User: The target is an NAD(FAD)-dependent dehydrogenase from Eubacteriales, possibly just one domain of it.

Target sequence: MMQREITCIGCPMGCNLIVQIENGEVVNVSGNSCKIGIDHAKKECTNPTRIVTTTFPVLNGIYPRVAVKTAEAIPKYKIEECMKALKDVAVTAPISRGDILFRNIVQTGINIVATQSVAKK

Starting minibinder: SGFIYVEYPNFVMPVDPKAMVDMAKEDGLEAAKEMLRIMFDEVIKDNPEYAEELRKSLEEAIKMVEEEAQ

Predicted structure:
Amino acid sequence: MMQREITCIGCPMGCNLIVQIENGEVVNVSGNSCKIGIDHAKKECTNPTRIVTTTFPVLNGIYPRVAVKTAEAIPKYKIEECMKALKDVAVTAPISRGDILFRNIVQTGINIVATQSVAKK
Amino acid sequence: SGFIYVEYPNFVMPVDPKAMVDMAKEDGLEAAKEMLRIMFDEVIKDNPEYAEELRKSLEEAIKMVEEEAQ
Repeated sequence: MMQREITCIGCPMGCNLIVQIENGEVVNVSGNSCKIGIDHAKKECTNPTRIVTTTFPVLNGIYPRVAVKTAEAIPKYKIEECMKALKDVAVTAPISRGDILFRNIVQTGINIVATQSVAKK
Repeated sequence: SGFIYVEYPNFVMPVDPKAMVDMAKEDGLEAAKEMLRIMFDEVIKDNPEYAEELRKSLEEAIKMVEEEAQ
């Protein structure tokens, strides 16, 4: 049996949770004030995922960069590989909000999309 | 040359402070501040429960860029 102590940050309460893990599965969570704390503990201890938000350089745009995000949350352990894969990416205006700017980031099947529009100069 | 990772339970925002300072020097301080506002506003829209904390972080990021670029 393995125990982890984590802080619930899905709500203002910030509960300290004790998570018991057997065979890679959460079997008990204590210290929670609500179901959000239980769901957070299960996800964080087994398969933490994050939406990654960043910017790309823009060529020939009215802004020099565009805000982007992963269309879905990706595994946390892939985030550094994700940033490495994006290091030299640049995109050309015009860009419309929702455009796919990078496909299948780090073999997740998840695309990176624009969260803003950038008109061309 | 490394990212600063601003991490929350459901999202992470890798920030490149050198890129923002370079933008301020090359394209003007207001352009860099506007890019920071856009980036943070998009995250706040999706995560309103963290809005106060994120706005405070935005003001700190703007101040850092102002100090480093001037």

Model: All structures and outcomes here are computed predictions, untested by experiment.

User: What does Y5R/P9E do to the starting design?

Model: It is far inferior by the score, with no reliable pose. Binder Tyr5, on the first strand, lies against target Ile79 and Met83, while Pro9, in the following loop, touches target Ile9. Charges may suit these greasy neighbors poorly.

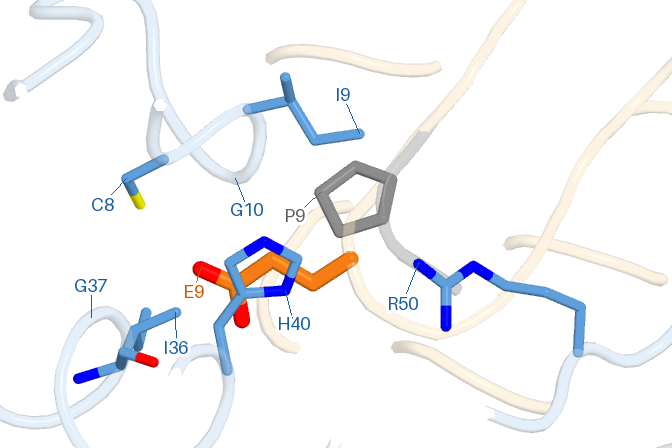
P9E near target Ile9 and Arg50, with the old side chain gray, the new one orange and target residues blue. Dashes in these pictures mark polar contacts in a single prediction; the text follows the consensus of the predictions, so the two can differ.

User: And Y5F/M23R?

Model: This design also scores far below the start and finds no dependable placement. Binder position 5 loses only a hydroxyl, while Met23, in the first helix, rests on target Pro64 and Arg65. An arginine there might repel Arg65, but neither substitution is isolated.

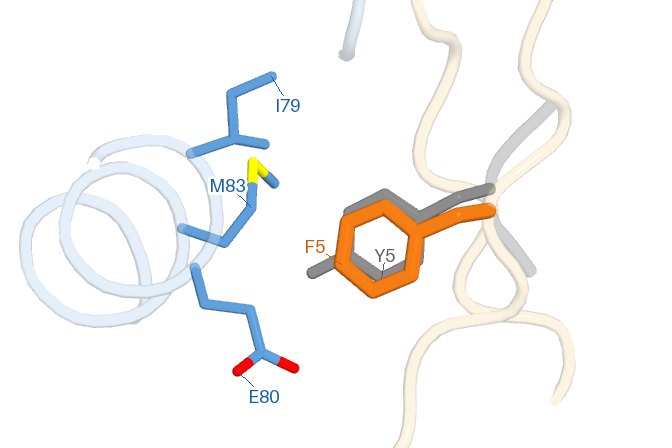
Y5F beside target Ile79, Glu80 and Met83.

User: How about N10L/M13N/M39N?

Model: Far inferior, and its pose is uncertain. Originally, the binder's loop residue Asn10 pairs its backbone with target Ile51, Met13 on the second strand grazes target Thr53, and Met39 in the second helix covers target Thr54 and Thr55. Two short, polar asparagines may fill that space poorly.

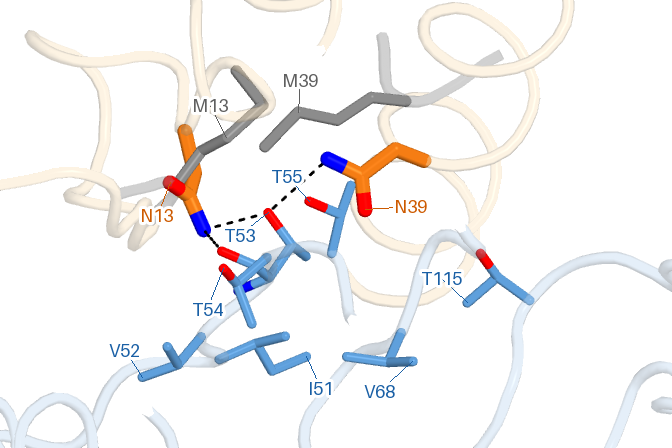
M39N and M13N near target Thr53, Thr54 and Thr55.

User: What happens with P9F/I38V?

Model: The score falls steeply, and no convincing complex forms. Binder Pro9 hydrogen-bonds through its backbone to target Arg50, and phenylalanine may disturb that loop's shape. Valine also shortens binder Ile38, which leans on target Gln116.

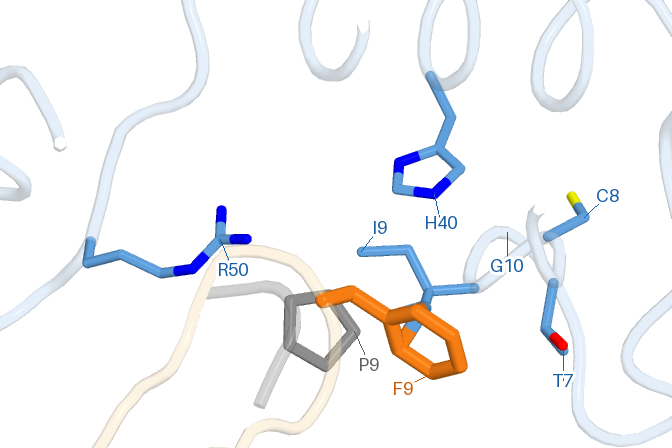
P9F near target Ile9 and Arg50.

User: And M39H/E42N?

Model: It is superior by the score and becomes the current lead. Binder His39 keeps methionine's contacts with target Thr54 and Thr55 and adds Ala67. Along the same helix, Asn42 hydrogen-bonds to the side chain and backbone of target Thr115, which Glu42 only rested against. Both polar groups plausibly suit this threonine-rich surface.

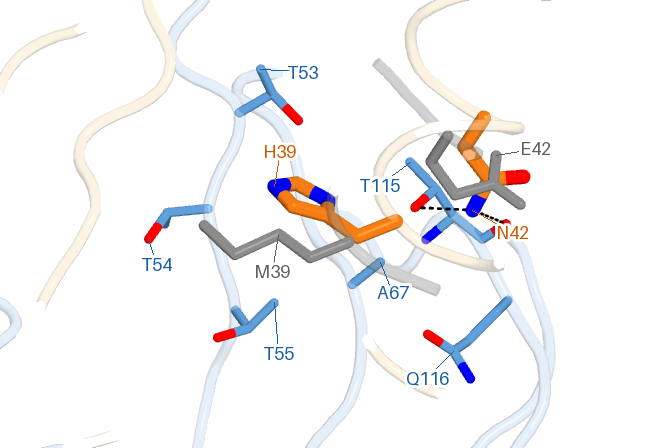
M39H and E42N among target Thr54, Thr55, Ala67 and Thr115.

User: What does F11N/D46E do to that lead?

Model: It is far inferior, with no trustworthy pose. Asparagine removes the ring that binder Phe11 lays on target Ile51. Glutamate keeps the charge of binder Asp46, but its extra length could upset the salt bridge to target Lys69.

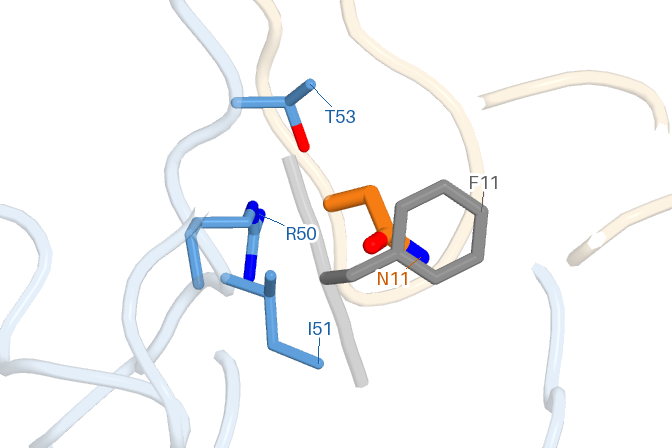
F11N beside target Arg50, Ile51 and Thr53.

User: How does P14A/N42E fare?

Model: It scores as superior and takes over as the current lead. Binder Pro14 sat against target Val52 and Met83. Ala14 keeps the Met83 contact and forms backbone hydrogen bonds with target Thr53 and Thr54. Alanine has the backbone NH that proline lacks, which probably extends the strand pairing. The restored binder Glu42 trades the hydrogen bonds to target Thr115 for a salt bridge with Arg97, so the credit may be shared.

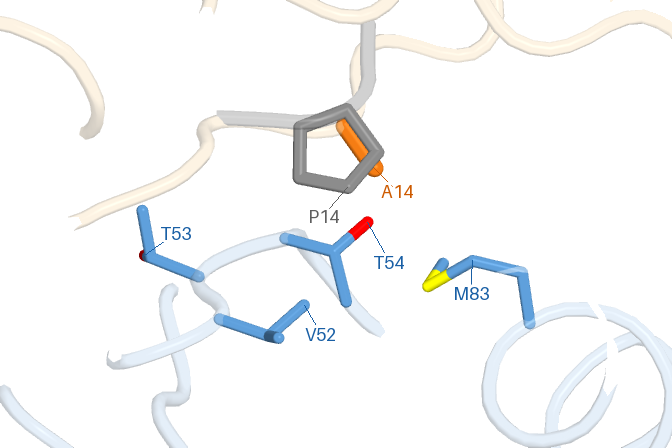
P14A near target Val52, Thr53, Thr54 and Met83.

User: And F3Y/V6I/K45R?

Model: This is superior, and all three substitutions carry forward into the current lead. The contacts do not explain why. Binder Tyr3, in the opening loop, rests on target Met83 as phenylalanine did, and position 6 still has no steady target contact. Binder Arg45, like the lysine, sits near the like-charged target Arg97, while Glu42 loses its bridge to that residue.

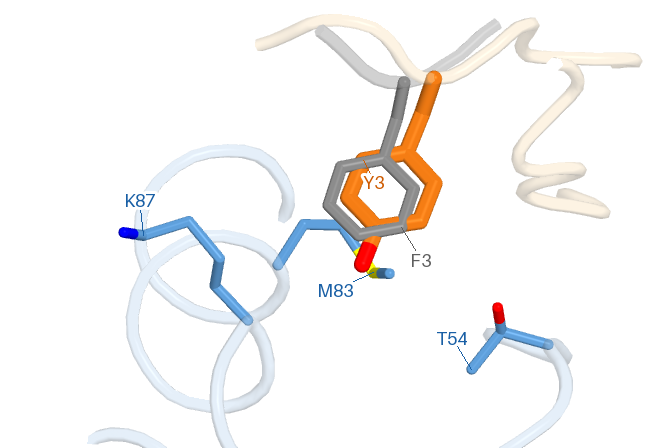
F3Y near target Thr54, Met83 and Lys87.

User: What about Y3Q/H39F?

Model: By the score, it is inferior. Binder Gln3 only brushes target Met83, where tyrosine made firm contact. Binder Phe39 covers target Thr53, Thr54 and Thr55 but cannot make the hydrogen bond to Thr53 that His39 has in the current lead. Either loss could matter.

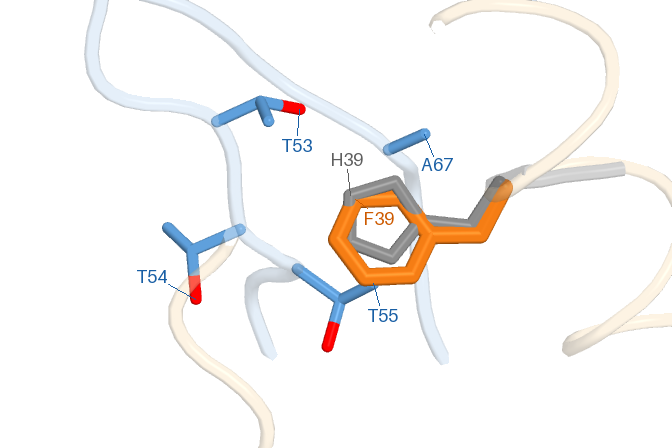
H39F near target Thr53, Thr54 and Thr55, with the old binder laid onto the new pose.

User: And Y3D/P9L/H39N?

Model: Far inferior, without a credible pose. The binder gives up three rings together: Tyr3 on target Met83, Pro9 on target Ile9, and His39 on the target's threonines. Their separate effects cannot be told apart.

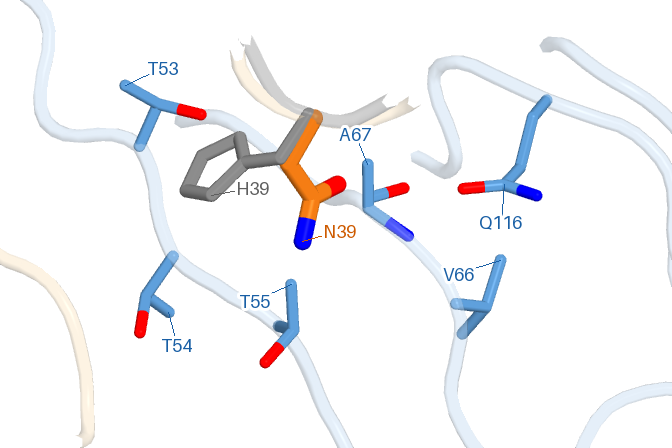
H39N near target Thr53, Thr54 and Thr55, with the variant laid onto the earlier design's pose.

User: What comes of N10H/A14G/M35Y?

Model: It falls far below the current lead, and its placement is unresolved. Binder Asn10 and Ala14 bracket the strand pairing, which flexible glycine could loosen. Tyrosine may also be too bulky where binder Met35, in the second helix, meets target Thr55 and Arg65.

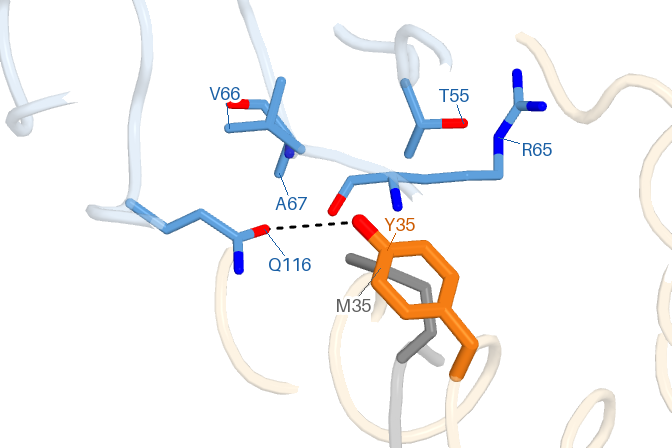
M35Y near target Thr55, Arg65 and Ala67.

User: How about N10L/F11Y?

Model: The design is far inferior by the score. Yet binder Leu10 keeps asparagine's contacts with target Ile9 and Ile51, and Tyr11 stays on Ile51 while also reaching Thr53. Elsewhere, binder Met13 leaves target Thr53 and Asp46 loses its bridge to target Lys69. Asparagine may help shape the loop, but the contacts only partly explain the drop.

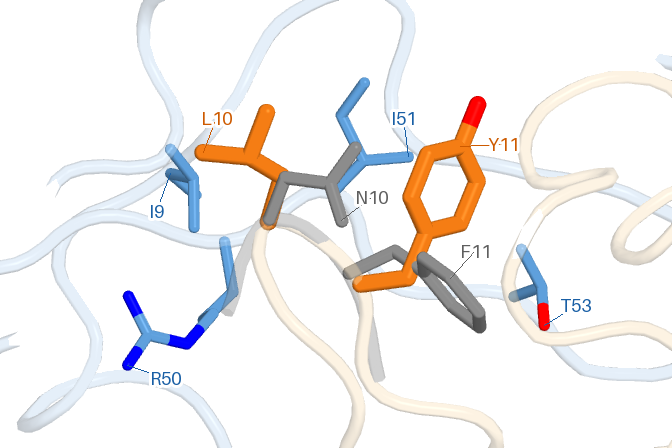
N10L and F11Y beside target Ile9, Arg50, Ile51 and Thr53.

User: And F11L/M35T?

Model: It scores about level, so the current lead stays. Binder Leu11 covers target Ile51 as phenylalanine did, suggesting that an aromatic ring is optional. The smaller binder Thr35 keeps target Arg65 but lets go of Thr55, while binder Ile38 picks up target Tyr63.

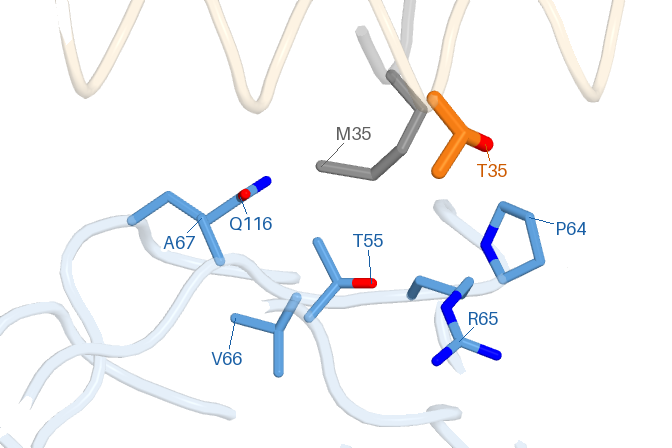
M35T near target Thr55, Pro64 and Arg65.

User: What does V12E/H39M do?

Model: It proves far inferior. Binder Glu12 retains valine's backbone bonds to target Ile51 and Thr53 and its contacts with Arg50 and Ile79, but a charge against Ile79 is probably costly. Binder Met39 touches only target Thr54, losing histidine's Thr53 hydrogen bond and Thr55 contact.

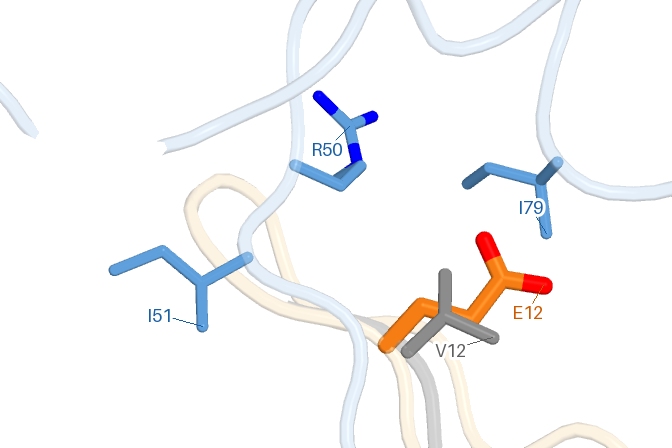
V12E beside target Arg50, Ile51 and Ile79.

User: And A19D/D46Q?

Model: The score marks it as inferior. In the binder's first helix, Asp19 forms a salt bridge with target Arg65, which alanine hardly reached. Neutral binder Gln46, however, gives up the bridge to target Lys69. The new pairing may not compensate, or Asp19 may carry its own cost.

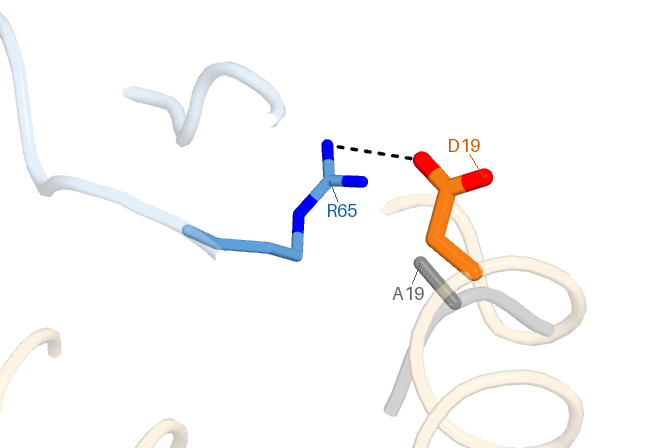
A19D beside target Arg65.

User: What about M35W/R45Y?

Model: It is far inferior. Binder Trp35 keeps methionine's contacts with target Thr55 and Arg65 and adds a hydrogen bond to the Arg65 backbone. Binder Tyr45 removes the like-charge pairing with target Arg97. These apparent gains leave the result unexplained, though tryptophan's bulk is a possible cause.

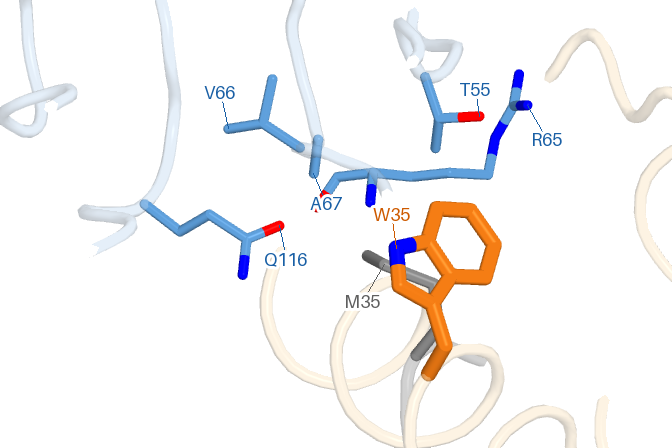
M35W near target Thr55, Arg65 and Ala67.

User: And Y3H/M13I?

Model: The score is essentially unchanged, and the current lead holds. Binder His3 rests on target Met83 and Ile13 on target Thr53, just as tyrosine and methionine did. New contacts from binder Ser1 to target Glu80 and Met83, and a renewed bridge from binder Glu42 to target Arg97, bring no net benefit.

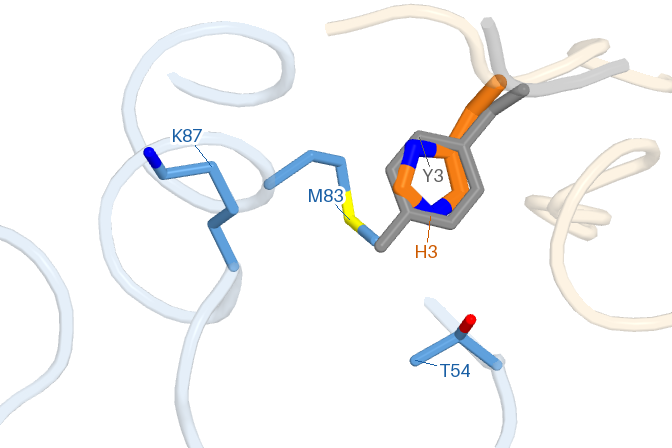
Y3H near target Thr54, Met83 and Lys87.

User: Which design is best overall?

Model: The one carrying F3Y/V6I/P14A/M39H/K45R, which is far superior to the start by the score and has a confidently predicted interface.

Its sequence: SGYIYIEYPNFVMAVDPKAMVDMAKEDGLEAAKEMLRIHFDEVIRDNPEYAEELRKSLEEAIKMVEEEAQ

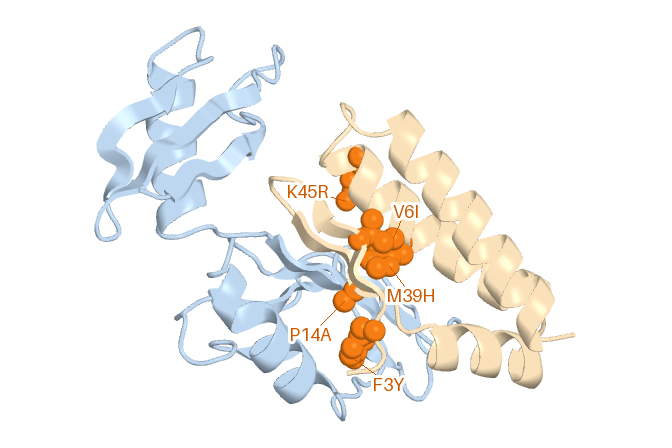
The whole final complex, with the target pale blue, the binder pale orange and side chains that differ from the start as orange spheres.

User: What does this target want from a binder?

Model: Every design combines substitutions, so individual preferences are inferences. The predictions favor a binder strand, positions 10 to 14, bonded through its backbone to target Ile51, Thr53 and Thr54, with alanine offering a free NH at 14. They favor nonpolar side chains at binder positions 11 to 13: phenylalanine or leucine, then valine, then methionine or isoleucine. Target Met83 appears to suit a ring at binder position 3, alongside Tyr5, which also hydrogen-bonds to target Glu80.

On the binder's helices, the predictions favor His39 against the target's threonines, Met23 and a modest side chain at 35 against target Arg65, and Glu42 on target Thr115. Salt bridges flank the interface, from binder Glu7 to target Arg50 and Lys76, and from binder Asp46 to target Lys69.

They disfavor designs that replace binder Pro9, Asn10 or Asp46, put charges against target Ile79 or Met83, or place a large aromatic at binder position 35.